Substitutions in an antibody Fv against an Actinomadura barstar family protein

The target was a barstar family protein from Actinomadura: MTTPPHWLTLTSDPVRAAVDGHACRTRAAFFREAARALAFPDYFGHNWDAFLDCLRDLDRPALTVARADELLADEDPRHLAILLGILAEWEVPTTLAAAPERMPVLRTRLAAALP

The starting Fv, with its heavy chain (HC) and light chain (LC) each numbered sequentially, was: VH: QVQLVQSGAEVKKPGSSVKVSCKASGGSIRVYLIGWVRQAPGQGLEWVGSVYAILGTTNYARKFQGRVTITADKSSNIAYMELTSLRFEDTAVYYCARFEESDDYPSPGDYSFYIDVWGQGTTVTVSS VL: QSALTQPPSASGSPGQSVTISCTGTYNDGSRFVSFSWYQQHAGKVPKLMIFEDSKRPSGVPDRFSGSKSGNTASLTVSGLQAEDEADYYCSSFDNINGVFVFGGGTKLTVL

Predicted starting complex, target first:
């Protein structure tokens, strides 16, 4: 992937991340961390359908992920594709950060997960 | 509460095409695998194929490859199955189904599905 | 020929228990990790009875139970009642080939 979509920013610069990809290697961990960072309501069901609903109800949500090369890395690759599909549908401003030496890994995963 | 409501019965001639619709109510299809299962008279259940609505990715049973197209319109909450070059043996009830992912696996990278919601079925009759 | 093999029929008297087997084959590299079971009365829509090998959806009586050992899933119906007479299908997702598979079905007769 040579040019990311306009809603997506890749960087190796330091960021103030809402979530840490190292802490979000699985769906369960991602849902827990995203709910905290985005202040989802207590009834959040910890699944993609619930995530989409809660995200849609937020006023201008944005997501910044540190160590994004590790985001959902213990899951089947389609789960990263589902996440990116949700973010793309509402053009949620998203920043994915990775160390320079990890950026090729991140770019490879994004190329497989983005349309 | 999620319900899948399918379009009405069709009578078609051999060589023609049919497109069956499946409207979901009480919930969105966006993040679900939506699939089609058919049953010929007196026969068992046979998976035709599926689409992941938000991804647009499809899988088809080998015997239908090249004749079936399964799509989802996320904005209208409707999935479709189109079957072309109809034959007499395509006479069947066609069910749409919402698949749910299993979450208890023995190994990393394993995954599975089951059907948690069925449509009422659409009878397609291929007759001269 | 399905990769999931079921007996074509099974029978029992009211109050008895019946077990229906579903065995996966390996001859095409299939990998089945989780099984589900569906009940279909004549002319009706199939209904989910068991998912994830042994779990019951809300509203399914506890006399329906499921298990798995190796590549064989089993559905047990205890305390048979007349309304249990139906066709029963096992199913699993083939993890290698990315396809959903049904067994050939078992007609359960209550004598």
């Amino acid at each position: 992937m040579t040019t990311p979509p306009h809603w997506l920013t890749l960087t190796s610069d330091p960021v103030r991340a809402a979530v840490d990809g190292h802490a979000c290697r699985t769906r369960a961990a991602f849902f827990r961390e995203a709910a905290r960072a985005l202040a989802f309501p207590d009834y959040f069901g910890h699944n993609w359908d619930a995530f989409l609903d809660c995200l849609r109800d937020l006023d201008r949500p944005a997501l910044t992920v540190a160590r994004a090369d590790e985001l959902l890395a213990d899951e089947d690759p389609r789960h990263l594709a589902i996440l990116l599909g949700i973010l793309a549908e509402w053009e949620v401003p998203t920043t994915l950060a990775a160390a320079p030496e990890r950026m090729p890994v991140l770019r490879t995963r994004l190329a497989a997960a983005l349309p | 509460q999620v319900q899948l409501v399918q379009s009405g019965a069709e009578v078609k001639k051999p060589g023609s095409s049919v497109k069956v619709s499946c409207k979901a109510s009480g919930g969105s299809i966006r993040v679900y695998l939506i699939g089609w299962v058919r049953q010929a008279p007196g026969q068992g259940l046979e998976w035709v194929g599926s689409v992941y609505a938000i991804l647009g990715t499809t899988n088809y049973a080998r015997k239908f490859q090249g004749r079936v197209t399964i799509t989802a319109d996320k904005s209208s909450n409707i999935a479709y199955m189109e079957l072309t070059s109809l034959r007499f043996e395509d006479t069947a009830v066609y069910y749409c189904a919402r698949f749910e992912e299993s979450d208890d696996y023995p190994s990393p990278g394993d995954y599975s599905f089951y059907i948690d919601v069925w449509g009422q079925g659409t009878t397609v009759t291929v007759s001269s | 020929q399905s990769a999931l093999t079921q007996p074509p029929s099974a029978s029992g008297s009211p109050g008895q228990s019946v077990t229906i087997s579903c065995t996966g084959t390996y001859n095409d590299g299939s990998r089945f990790v989780s099984f589900s079971w569906y009940q279909q009365h004549a002319g009706k829509v199939p209904k989910l009875m068991i998912f994830e090998d042994s779990k019951r959806p809300s509203g399914v009586p506890d006399r329906f139970s499921g298990s798995k050992s190796g590549n064989t899933a089993s559905l047990t119906v205890s305390g048979l009642q007349a309304e249990d007479e139906a066709d029963y299908y096992c199913s699993s997702f083939d993890n290698i080939n990315g396809v959903f598979v049904f067994g050939g079905g078992t007609k359960l007769t209550v004598l």

All structures and outcomes came from computational prediction of the interface, not from measurement.

The first mutant changed HC valine 31 to glutamate, tyrosine 111 to serine and phenylalanine 113 to leucine. It came out far behind the starting design, the initial reference, in the prediction. Val31 in CDR-H1 had rested against target Trp48, Asp49 and Ile86, and both CDR-H3 rings against target Arg78. The mutant could not be placed reliably, but an acid beside Asp49 and the missing rings were both plausible costs.

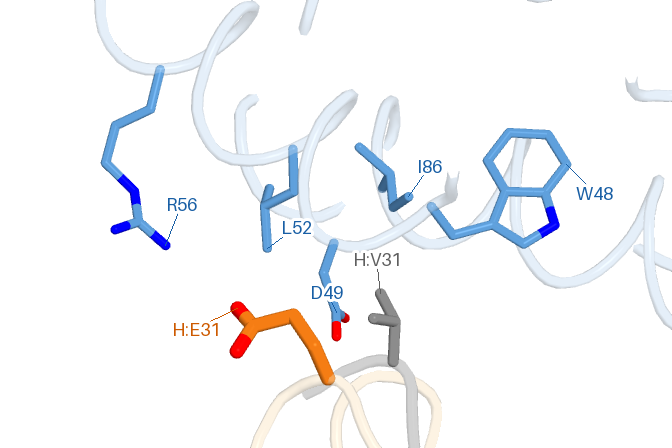
HC valine 31 (gray, old) to glutamate (orange, new), with target Trp48, Asp49 and Ile86 (blue). In every panel, a dashed line is a polar contact in that particular model; the text goes by what most predictions agree on, which may be fewer bonds.

Changing HC serine 28 to histidine in CDR-H1 was predicted to be harmless, with no real gain, so the reference stayed. Serine had only grazed target Asp49. Histidine made a backbone hydrogen bond with it, lay against target Leu52 and hydrogen-bonded to target Asp53. Meanwhile target Arg78 gained contact with HC Leu55 but lost its hydrogen bond and packing with HC Tyr52, which may have offset the additions.

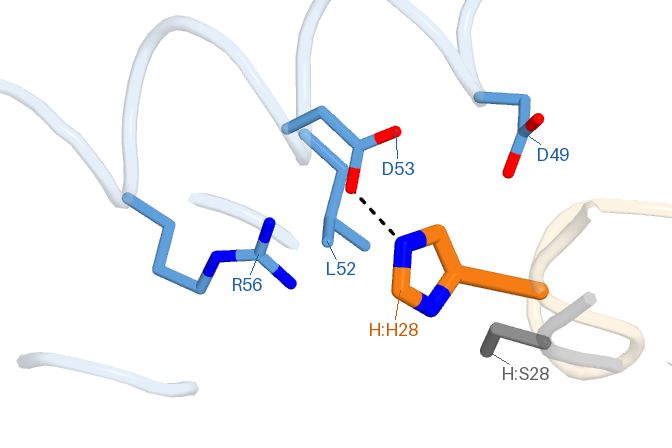
HC serine 28 to histidine, with target Asp49, Leu52 and Asp53.

The next mutant combined HC arginine 30 to serine, tyrosine 52 to aspartate and phenylalanine 113 to serine. Predicted affinity decreased sharply. Arg30 had touched target Leu52 and formed a salt bridge with target Glu89, Tyr52 in CDR-H2 had met target Arg78 and Ile82, and Phe113 had also leaned on Arg78. No dependable complex emerged; the short replacements probably could not reach these partners.

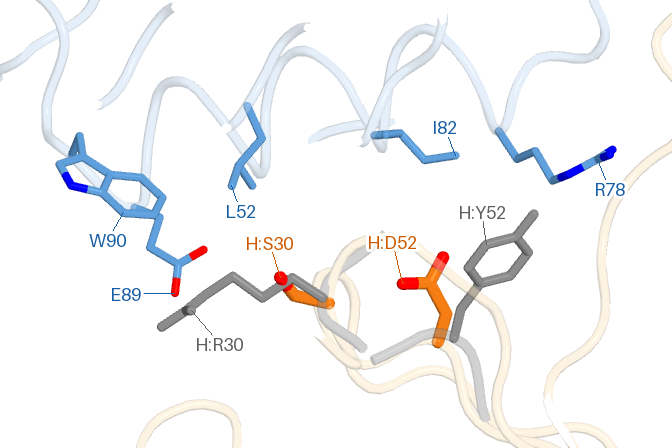
HC tyrosine 52 to aspartate and arginine 30 to serine, overlaid on the reference pose, with target Leu52, Arg78, Ile82 and Glu89.

HC leucine 55 to aspartate, paired with phenylalanine 113 to leucine, was predicted to be very damaging. Leu55 in CDR-H2 had covered target Ala81 and Ile82, a nonpolar helix surface ill suited to a carboxylate. The binding mode became uncertain, and losing the ring against target Arg78 could also have mattered.

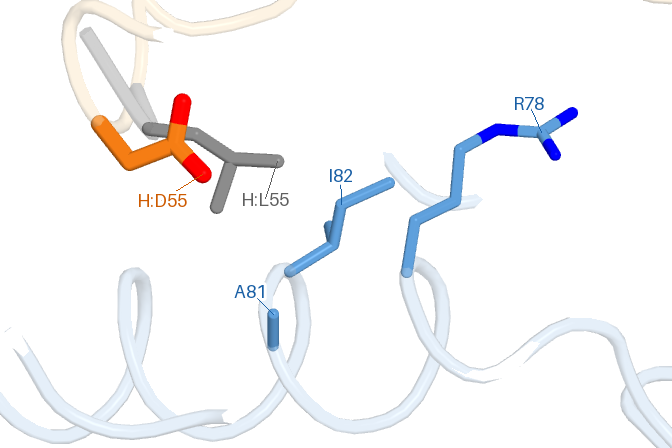
HC leucine 55 to aspartate, overlaid on the reference pose, with target Arg78, Ala81 and Ile82.

With HC glutamate 101 to serine and tyrosine 111 to tryptophan, the design was far inferior by the score. Glu101 in CDR-H3 had formed salt bridges with target Arg27 and Arg78 and a hydrogen bond with target His79. Serine offered this basic patch no charge, and tryptophan may have crowded Arg78, though there was no trustworthy pose to check either idea.

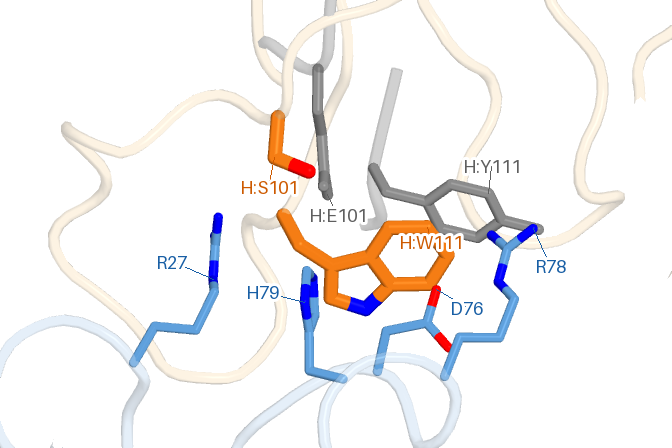
HC glutamate 101 to serine and tyrosine 111 to tryptophan, with target Arg27, Arg78 and His79.

Another mutant took HC tyrosine 32 to glycine, tyrosine 52 to tryptophan and glutamate 101 to glutamine. It came out behind in the prediction. Glycine removed the side chain that had touched and hydrogen-bonded to target Asp49, tryptophan added bulk near target Ile82, and glutamine kept glutamate's shape without its charge. Any of these might have contributed, and the new contacts could not be assigned.

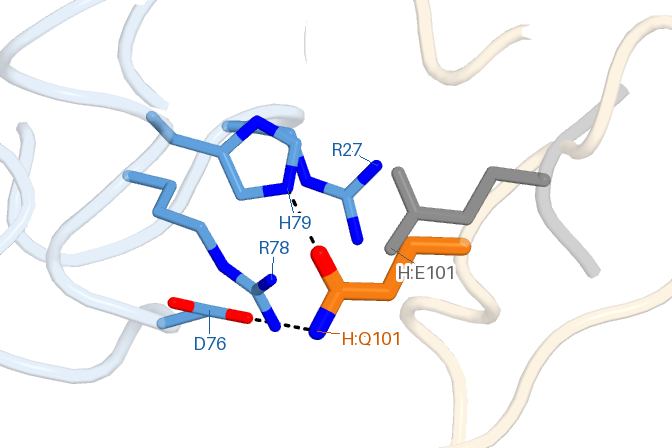
HC glutamate 101 to glutamine, with target Arg27, Arg78 and His79.

On its own, HC isoleucine 54 to glutamate greatly decreased predicted affinity. This CDR-H2 isoleucine had sat on target Gly85 and Ile86, where glycine leaves room for a hydrophobic side chain to approach the helix. The mutant found no convincing pose, probably because burying a charge there, near target Glu89, was costly.

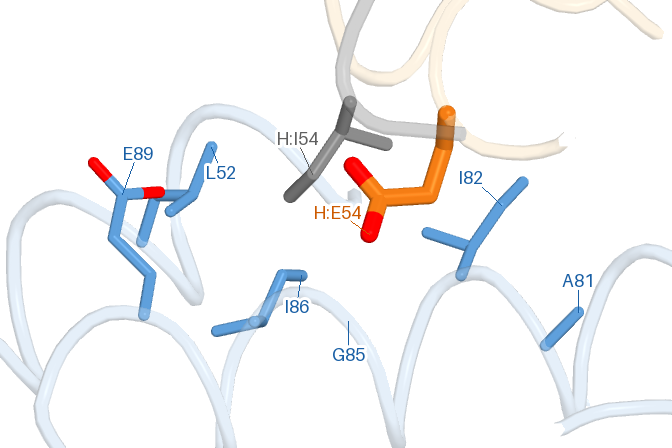
HC isoleucine 54 to glutamate, with target Gly85, Ile86 and Glu89.

HC serine 28 to histidine, proline 106 to serine and phenylalanine 113 to tyrosine were then made together. The set was predicted to be helpful and became the reference. His28 again engaged target Asp49, Leu52 and Asp53, and target Arg78 again traded HC Tyr52 for HC Leu55. This time, however, HC Tyr113 gave Arg78 a hydrogen bond, presumably through its added hydroxyl. Since histidine alone had been neutral, that bond was an attractive explanation, but Ser106 could have reshaped CDR-H3 despite making no lasting target contact.

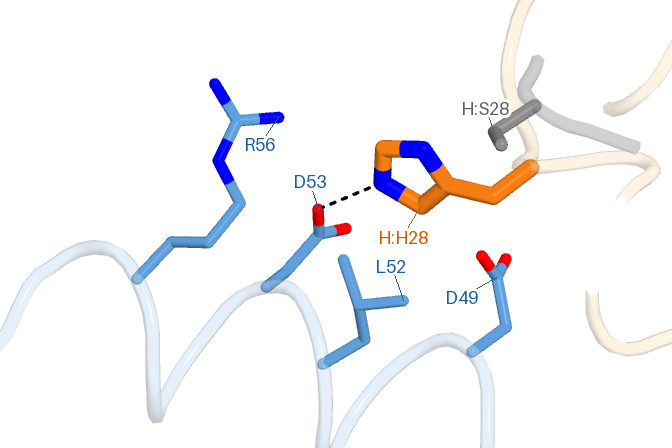
HC serine 28 to histidine, with target Asp49, Leu52, Asp53 and Arg56.

On this background, HC threonine 58 to valine came out ahead in the prediction and was carried forward. Neither residue at this CDR-H2 position touched the target consistently, so the contacts did not explain the gain.

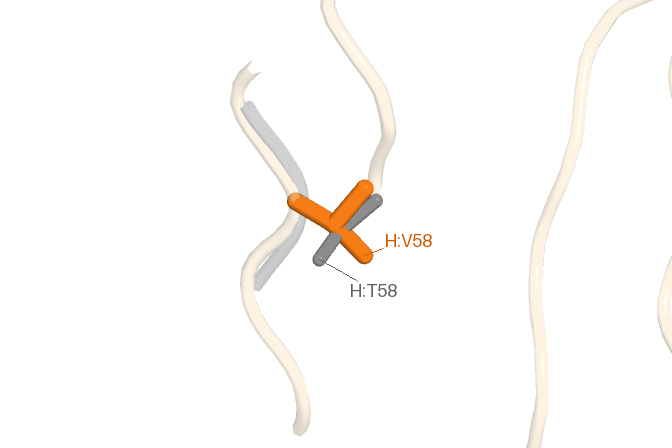
HC threonine 58 to valine, with no target residue near enough to draw.

Adding HC tyrosine 52 to phenylalanine and aspartate 116 to alanine increased predicted affinity, and both joined the reference. Phe52 kept the contact with target Ile82, and the hydroxyl was probably dispensable because it no longer bonded to target Arg78. Position 116 in CDR-H3 had no stable target contact before or after, while HC Glu101 gained packing against target His79. Neither substitution could be credited separately.

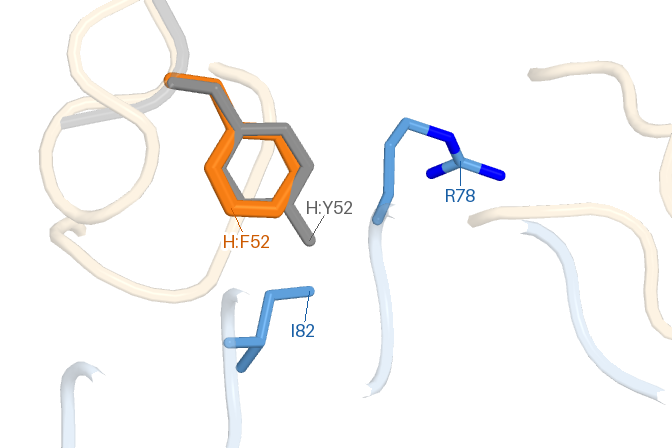
HC tyrosine 52 to phenylalanine, with target Arg78 and Ile82.

HC histidine 28 to serine with phenylalanine 52 to methionine was predicted to be very harmful. Ser28 kept the backbone bond to target Asp49 but lost target Leu52 and Asp53, and HC Tyr32 lost its hydrogen bond to Asp49. Met52 still reached target Ile82, now joined by HC Val31. A looser CDR-H1 was one likely cause, and a flexible chain replacing a rigid ring another.

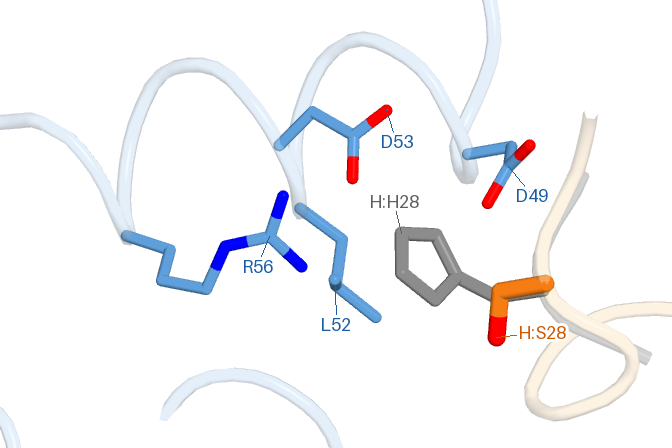
HC histidine 28 to serine, with target Asp49, Leu52 and Asp53.

The mutant carrying HC histidine 28 to aspartate and tyrosine 32 to lysine was far inferior by the score. Asp28 retained contact with target Asp49 and Leu52 but lost the bond to target Asp53, which likely repelled it. Lys32 hardly reached Asp49. HC Arg98 gained a salt bridge to Asp49, yet HC Arg30 left Leu52 and HC Tyr105 lost a hydrogen bond to target Arg27.

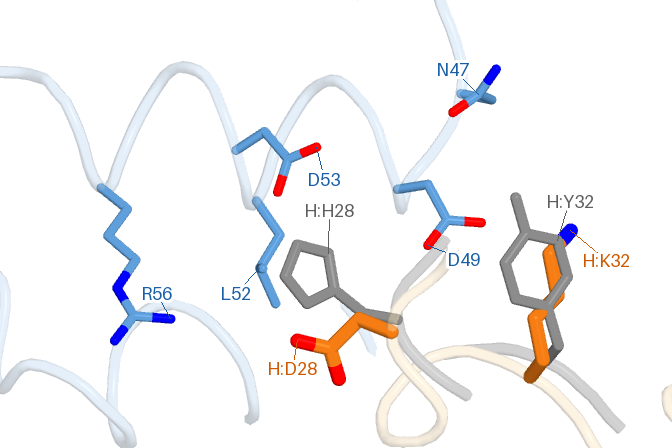
HC histidine 28 to aspartate and tyrosine 32 to lysine, with target Asp49, Leu52 and Asp53.

When HC histidine 28 to serine was combined with arginine 30 to serine, predicted affinity decreased steeply. Ser28 held only the backbone bond to target Asp49, while Ser30 merely brushed target Leu52 and could not replace the salt bridge to target Glu89. Hydrogen bonds from HC Tyr32 to Asp49 and HC Tyr105 to target Arg27 also disappeared, suggesting a wider loosening.

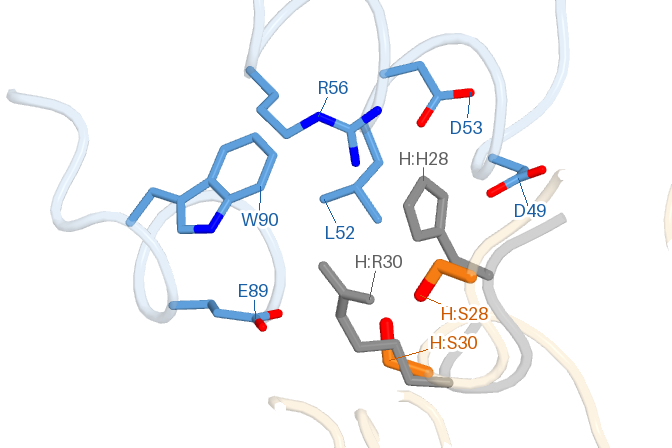
HC histidine 28 and arginine 30, each to serine, with target Asp49, Leu52, Asp53 and Glu89.

Changing HC valine 31 to phenylalanine was predicted to be severely damaging. Valine had fitted among target Trp48, Asp49 and Ile86. The mutant had no reliable placement, but the result suggested a niche too small for a ring, however hydrophobic.

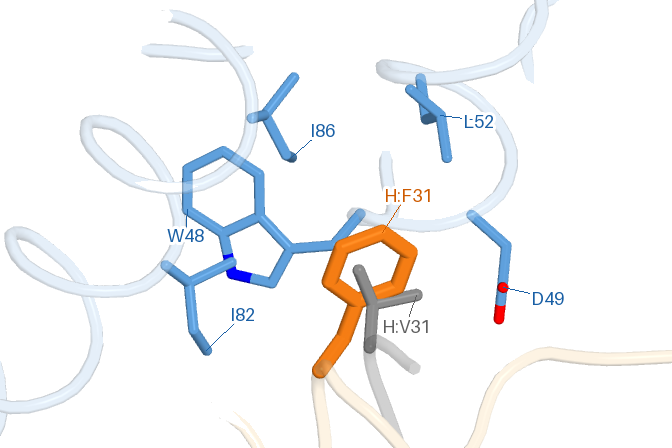
HC valine 31 to phenylalanine, with target Trp48, Asp49 and Ile86.

The best design carried HC His28, Phe52, Val58, Ser106, Tyr113 and Ala116, with the LC unchanged. It had a confidently modelled interface and came out far ahead of the start in the prediction: VH: QVQLVQSGAEVKKPGSSVKVSCKASGGHIRVYLIGWVRQAPGQGLEWVGSVFAILGTVNYARKFQGRVTITADKSSNIAYMELTSLRFEDTAVYYCARFEESDDYSSPGDYSYYIAVWGQGTTVTVSS VL: QSALTQPPSASGSPGQSVTISCTGTYNDGSRFVSFSWYQQHAGKVPKLMIFEDSKRPSGVPDRFSGSKSGNTASLTVSGLQAEDEADYYCSSFDNINGVFVFGGGTKLTVL

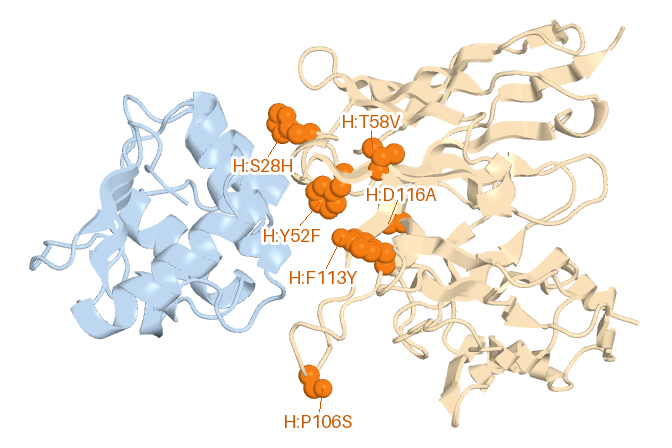
The final complex, with the target pale blue, the binder pale orange and the substituted side chains as orange spheres.

The predictions favored an HC that matched three target surfaces. Around target Asp49, Asp53 and Glu89, they favored hydrogen-bonding or basic side chains, namely HC His28, Arg30 and Tyr32, with compact, nonpolar Val31 beside target Trp48. Along the target helix from Ala81 to Ile86, they favored hydrophobic HC Phe52, Ile54 and Leu55. At target Arg27, Arg78 and His79, they favored acidic HC Glu101, supported by Tyr105, Tyr111 and Tyr113. HC Val58 helped for reasons the contacts did not reveal.

The clearest things to avoid, each tested alone, were an acid at HC 54 and a bulky ring at HC 31. Combined substitutions also argued, less specifically, against acids at HC 28, 31, 52 and 55, against removing the charge of HC Arg30 or Glu101, and against giving up the interface's aromatic rings.